User: How can a nanobody grip a helical surface where greasy side chains lie among charged and polar ones? The target is a DUF3572 family protein from Rhodobacterales.

Target: MQRSRQAINREAAEVIGIQALGWLATQDDILMAFLGATGASMDDLRRGATDHAFLASVLGFLGNDDDWIRAFCDEVGLPYEQPMLAMQMLAGPSMMHWT

Starting nanobody: EVQLLESGGGEVQPGGSLRLSCAASGIFLQFFMMSWYRQAPGKQREWVSTILHTGSTYYAESVKGRFTISRDNAKNTLYLQMSSLRAEDTAVYYCAAGLFYGPDRPSVNEKYYKYWGQGTLVTVKP

Predicted complex (target, then binder):
Amino acid sequence: MQRSRQAINREAAEVIGIQALGWLATQDDILMAFLGATGASMDDLRRGATDHAFLASVLGFLGNDDDWIRAFCDEVGLPYEQPMLAMQMLAGPSMMHWT
Amino acid sequence: EVQLLESGGGEVQPGGSLRLSCAASGIFLQFFMMSWYRQAPGKQREWVSTILHTGSTYYAESVKGRFTISRDNAKNTLYLQMSSLRAEDTAVYYCAAGLFYGPDRPSVNEKYYKYWGQGTLVTVKP
Repeated sequence: MQRSRQAINREAAEVIGIQALGWLATQDDILMAFLGATGASMDDLRRGATDHAFLASVLGFLGNDDDWIRAFCDEVGLPYEQPMLAMQMLAGPSMMHWT
Repeated sequence: EVQLLESGGGEVQPGGSLRLSCAASGIFLQFFMMSWYRQAPGKQREWVSTILHTGSTYYAESVKGRFTISRDNAKNTLYLQMSSLRAEDTAVYYCAAGLFYGPDRPSVNEKYYKYWGQGTLVTVKP
């Protein structure tokens, strides 16, 4: 079996970010933790679908808990490394800060 | 929890119009791949129409030009505007929601839709 190390393109990263946002909105406890940690409002979630920095913050937040990443990936059918690759593409060269 | 609730079904004469609604709670419709399916008596459930998170829309050939899918994000509601109705359109209509992954052109396979409504009956009298 040949291992593949593949950079995720911007379009694929955007789709993953949107999926993560939609998934987060179905997870009451994780959603409340996200809103509390980021200061984001529900209106920010609705507007965030076109904001790469916001999508990256969602993906980065999910990355704080391996169980959350696994649950998300299992639901949408993603390899477990894809959310963090997508976060990196959407955020660019700067690291995201969670506070 | 996630709930999808269809409404707007009823009896109509051939050539008539109906507008179906699907009110969602527990999800933001704008982030989901949303579809209408229908099931006529004695037949398998069939795909009717899809709207993607991008707003792109797709239709089965049997309904193109007669049906329009749309959504109202502020009301978190999906719509199916049906016109020029025919007896063949008689069916129970279902709203379905799934998280789409990958390129455009969603699969019409039902397995990609996690959430389903209870259905609303549309009867087009002969």

Expert: It has to cover nonpolar surface while leaving polar groups with water or a partner. All structures and outcomes here are computed predictions, untested by experiment. Numbering is sequential along each chain, and each step is compared with the parent, the best design so far.

User: What does Y101Q do to binding?

Expert: It reduces predicted binding. Tyr101 in CDR3 rests against target Gln19, and with glutamine no reliable bound arrangement emerges. The ring probably supplies surface that an amide cannot.

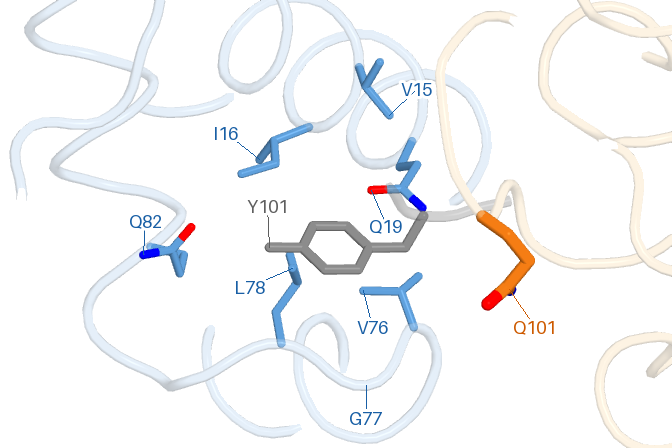
Y101Q overlaid on the parent's pose, with the old side chain gray, the new one orange and target residues, including Val15 and Gln19, blue. Each close-up shows one of several predicted models, with close polar atoms joined by dashes; only those that persist from model to model count as bonds in the text.

User: If I introduce G26R and F32I, does binding go down?

Expert: Yes, it is predicted to drop. In CDR1, Gly26 grazes target Ala25 and Thr26, while Phe32 covers target Gly22. The variant cannot be placed confidently, and either substitution could be responsible.

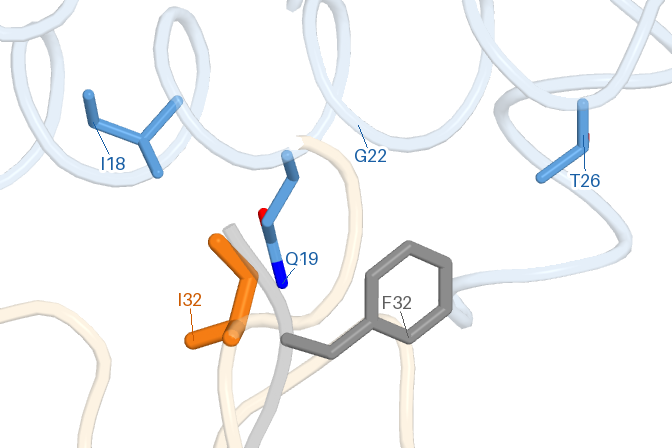
F32I overlaid on the parent's pose, near target Gly22 and Thr26.

User: Would binding suffer with F31Q and Y101T?

Expert: Yes, modelled binding suffers. Binder Phe31 touches target Leu21, Gly22, Leu45, Arg46 and Ala49, and Tyr101 meets target Gln19. Swapping both rings for smaller polar groups plausibly costs nonpolar contact, and the pose becomes uncertain.

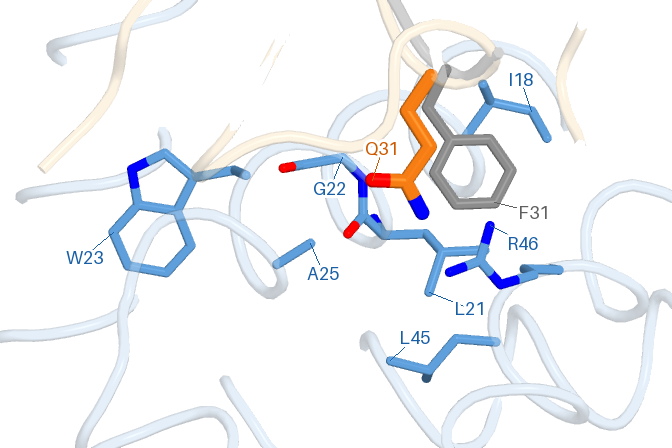
F31Q overlaid on the parent's pose, near target Leu21, Leu45 and Arg46.

User: Do Y101M and Y115P leave affinity intact?

Expert: No, predicted affinity drops, with no dependable pose. The binder loses its ring against target Gln19, and Tyr115, which skims target Thr26 and Glu75, becomes a backbone-restricting proline. The effects cannot be separated.

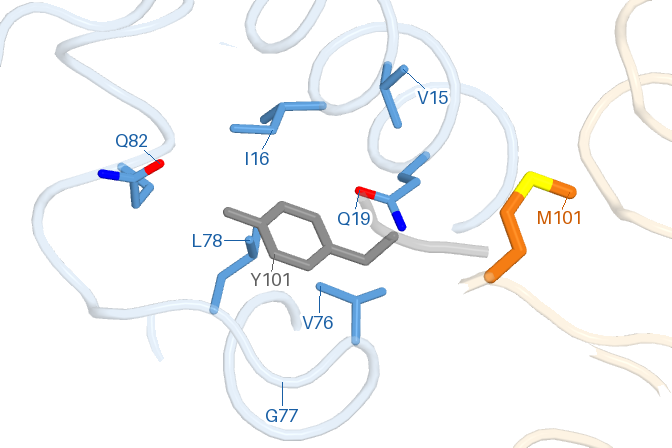
Y101M overlaid on the parent's pose, near target Val15 and Gln19.

User: Does F100Y weaken or strengthen the grip?

Expert: Neither, the predicted grip is essentially unchanged, so the parent stays. Phe100 in CDR3 only brushes target Gln19. Tyrosine reaches target Val15, but binder Phe28 loses target Leu45, perhaps an even trade.

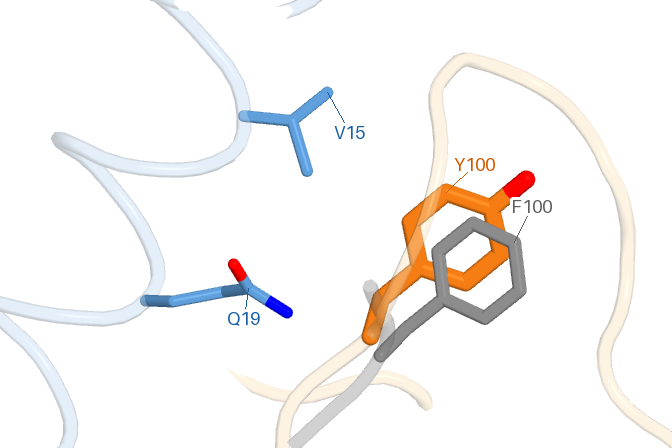
F100Y beside target Val15 and Gln19.

User: Summarise the consequence of F28Q.

Expert: Reduced binding is predicted. Phe28 in CDR1 nestles among target Ala25, Met42, Leu45 and Arg46. Glutamine yields no convincing pose, probably because this largely nonpolar patch poorly repays burying an amide.

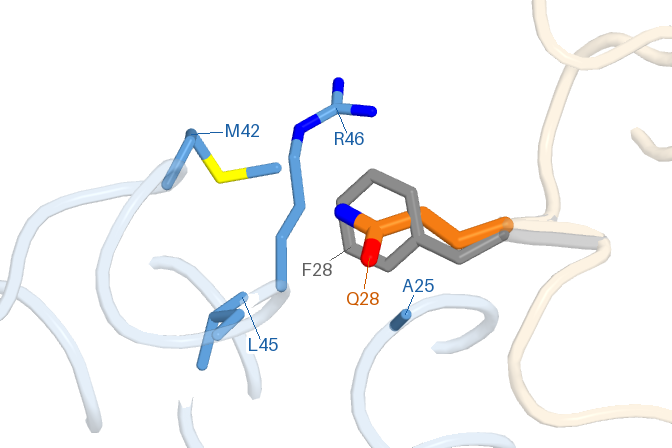
F28Q overlaid on the parent's pose, among target Ala25, Met42, Leu45 and Arg46.

User: Does binding go down with F28Y?

Expert: Yes, computed binding drops, and the placement is unreliable. Tyrosine adds only a hydroxyl, suggesting that the same patch lacks room or a partner for it.

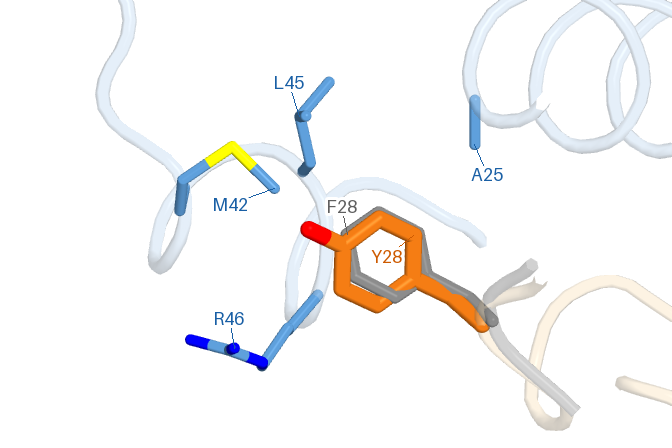
F28Y among target Ala25, Met42, Leu45 and Arg46.

User: If F32G were made, would binding suffer?

Expert: Yes, it is expected to suffer, and no pose is well supported. Target Gly22 has no side chain, so binder Phe32 can lie close to the helix. Glycine removes that cover and may also loosen CDR1.

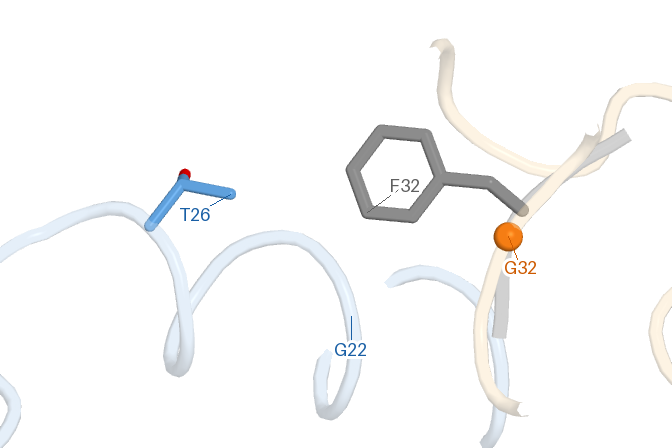
F32G beside target Gly22 and Thr26.

User: Does Q30E leave affinity intact?

Expert: Predicted affinity actually increases, and Q30E is carried forward. Gln30 in CDR1 leans on target Arg46 and hydrogen-bonds to its backbone. Glutamate forms a salt bridge with its positive side chain, which apparently outweighs binder Phe31 losing target Leu45.

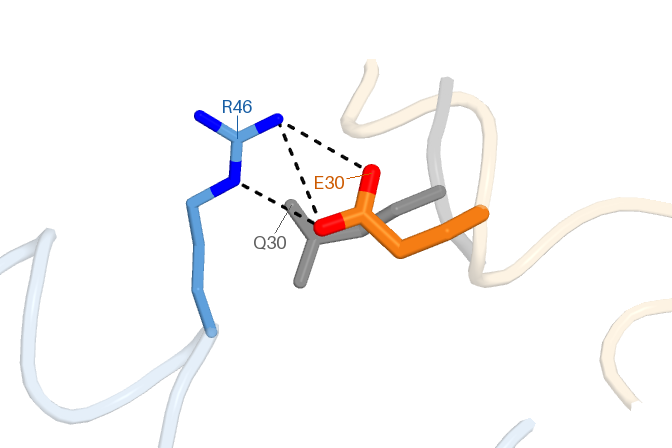
Q30E beside target Arg46.

User: Does F100R weaken or strengthen the grip?

Expert: It greatly strengthens the predicted grip and is kept. In this parent, Phe100 touches target Val76 and Gly77, while arginine retains only Val76. In the binder's framework, Val2 gains contact with target Thr26 and Asn76 hydrogen-bonds to target Arg46, although binder Leu99 loses target Val76.

Positive charge may suit nearby target Glu75, but no new salt bridge appears, and the local contacts do not explain so large a gain.

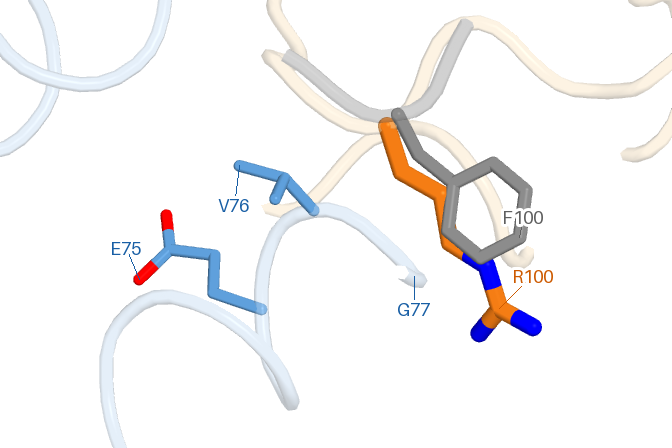
F100R beside target Glu75, Val76 and Gly77.

User: What is the effect of F31L with N109D?

Expert: Predicted binding is enhanced, and both join the parent. Binder Leu31 keeps the ring's contacts with target Ile18, Leu21 and Gly22 but gives up Arg46 and Ala49. Position 109 in CDR3 makes no lasting target contact either way. The smaller leucine may fit more comfortably, though neither substitution is tested alone.

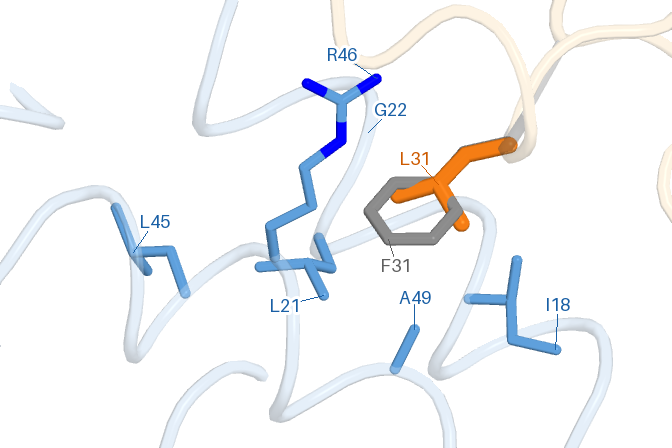
F31L among target Ile18, Leu21, Gly22 and Arg46.

User: If I introduce F28R, does binding go down?

Expert: Yes, predicted binding drops sharply, with no trustworthy pose. Arginine would bring charge to the ring's site by target Met42 and Leu45, where target Arg46 may also repel it.

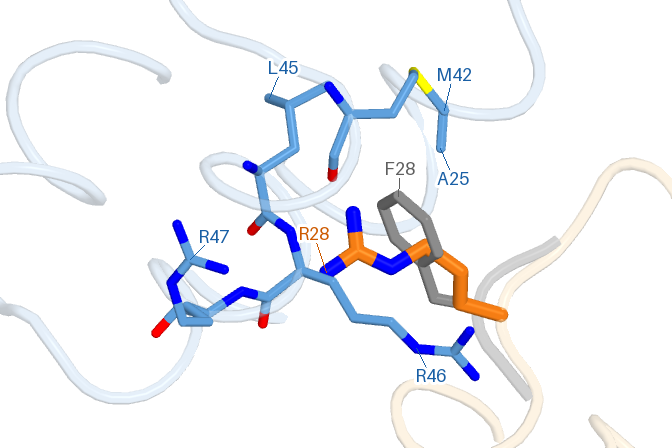
F28R overlaid on the parent's pose, near target Met42, Leu45 and Arg46.

User: Would binding suffer with F28Y and R100P?

Expert: Yes, modelled binding suffers badly. Binder Tyr28 keeps phenylalanine's neighbours, while Pro100 trades contact with target Val76 for a backbone hydrogen bond to target Gln19. Binder Leu99 loses its own bond to that glutamine, binder Asn76 its bond to target Arg46, and binder Leu31 its contact with target Ile18. The interface appears to shift, and either substitution could contribute.

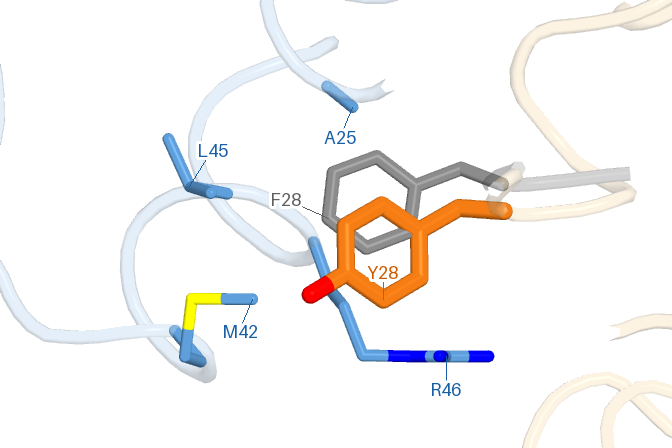
F28Y beside target Ala25, Met42, Leu45 and Arg46.

User: Do G26P and R100Y leave affinity intact?

Expert: No, predicted affinity falls steeply. Binder Pro26 still grazes target Ala25, Tyr100 touches target Gly77 as well as Val76, and binder Tyr115 gains a hydrogen bond to target Glu75. These contacts do not explain the loss, which may reflect the missing charge or a constrained CDR1.

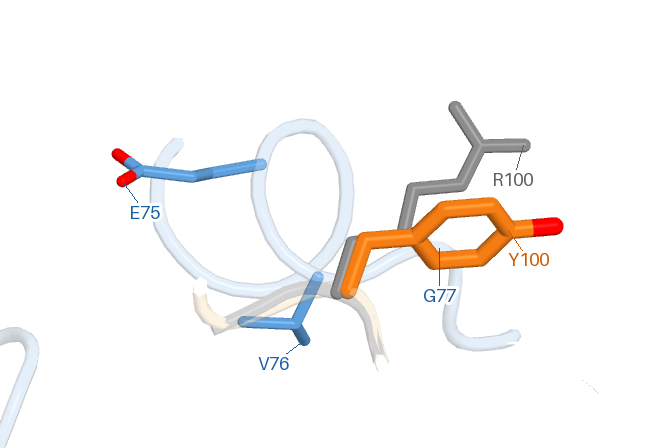
R100Y beside target Glu75, Val76 and Gly77.

User: Does F28Y alone weaken or strengthen this parent's grip?

Expert: It greatly weakens the predicted grip. Tyrosine still meets target Ala25, Leu45 and Arg46 but loses Met42, so the hydroxyl may displace the ring. This substitution is damaging even without R100P.

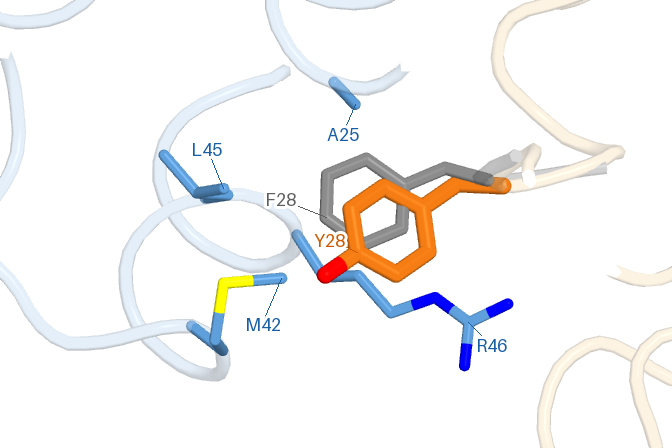
F28Y near target Ala25, Met42, Leu45 and Arg46.

User: Summarise the consequence of F28E.

Expert: Predicted binding is much reduced. Glutamate exchanges the ring's packing for a salt bridge to target Arg46, while binder Glu30, Asn73 and Asn76 lose their bonds to that arginine. The new acid seems to compete for a residue that already has partners.

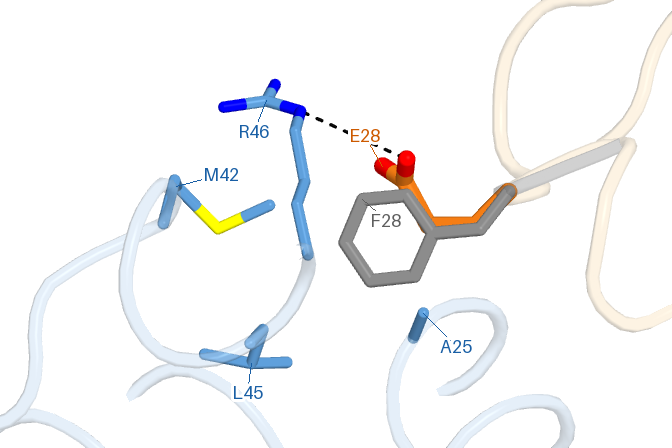
F28E among target Ala25, Met42, Leu45 and Arg46.

User: Does binding go down with L31H?

Expert: Yes, computed binding drops. Histidine keeps target Ile18 and Leu21, loses Gly22, and touches Arg46, hydrogen-bonding to its backbone. Binder Tyr115 gains target Thr26, but binder Phe28 loses target Ala25 and binder Asn76 its bond to target Arg46. The polar ring may unsettle its neighbours.

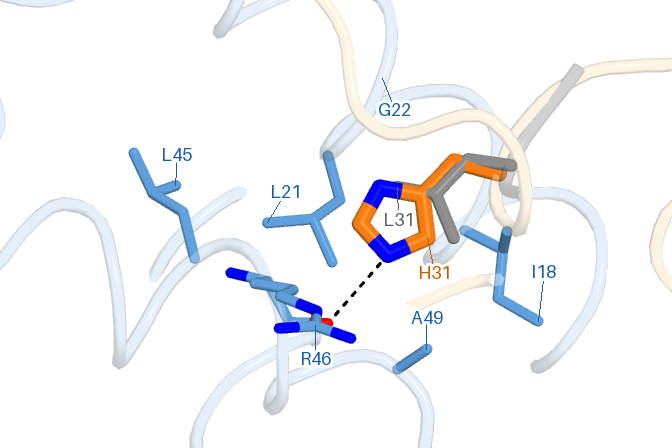
L31H among target Ile18, Leu21, Gly22 and Arg46.

User: If I27Y were made, would binding suffer?

Expert: Yes, it is predicted to suffer. Ile27 in CDR1 hardly reaches target Thr26, whereas tyrosine lies against the target's Leu31 and Met42. The added contact leaves the decline unexplained.

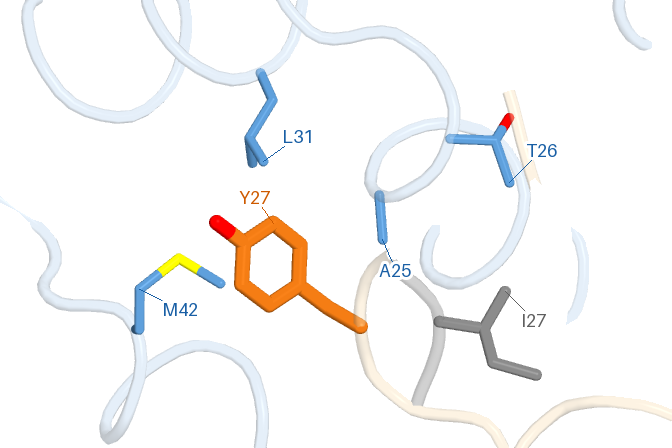
I27Y near target Thr26, Leu31 and Met42.

User: Does K114H leave affinity intact?

Expert: No, predicted affinity drops. Lys114 in CDR3 lies against target Glu75 and forms a salt bridge with it. Histidine, shorter and mostly neutral, keeps the contact without the bridge, which probably explains the loss.

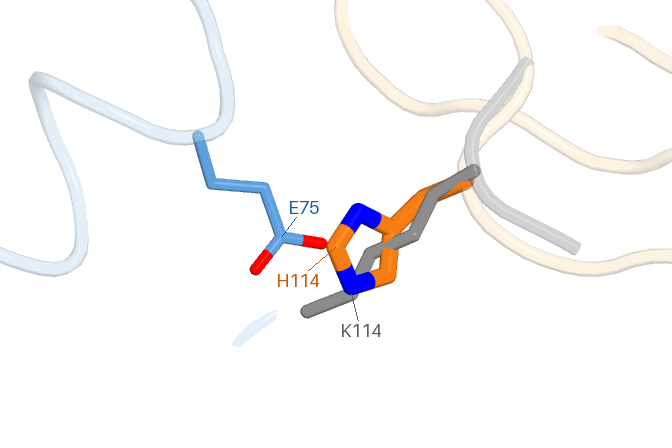
K114H beside target Glu75.

User: Which design ranks best overall?

Expert: The one carrying Q30E, F31L, F100R and N109D. It is predicted to bind far better than the start, with a confidently modelled interface.

Sequence: EVQLLESGGGEVQPGGSLRLSCAASGIFLELFMMSWYRQAPGKQREWVSTILHTGSTYYAESVKGRFTISRDNAKNTLYLQMSSLRAEDTAVYYCAAGLRYGPDRPSVDEKYYKYWGQGTLVTVKP

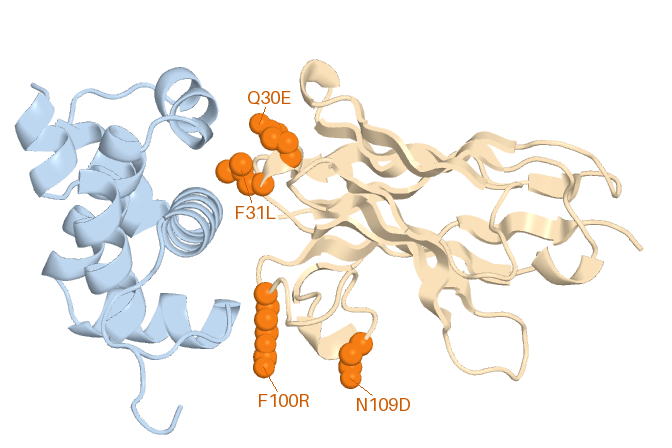
The final complex, with the target pale blue, the binder pale orange and side chains that differ from the start as orange spheres.

User: What does this target want from a binder?

Expert: The predictions favor a nonpolar core with complementary charges beside it. The core uses binder Phe28 against target Ala25, Met42 and Leu45, a hydrophobic residue such as leucine at binder position 31, binder Phe32 and Leu99 over target Gly22, and binder Tyr101 against target Val15 and Gln19. Around it, they favor binder Glu30 paired with target Arg46, binder Lys114 paired with target Glu75, and binder Arg100 beside target Val76.

They argue against polar or charged groups at binder position 28, even a single hydroxyl, as well as histidine at 31 or 114, tyrosine at 27, and stripping the rings from 32 or 101. An extra contact is no assurance of better predicted binding, especially when it displaces existing ones.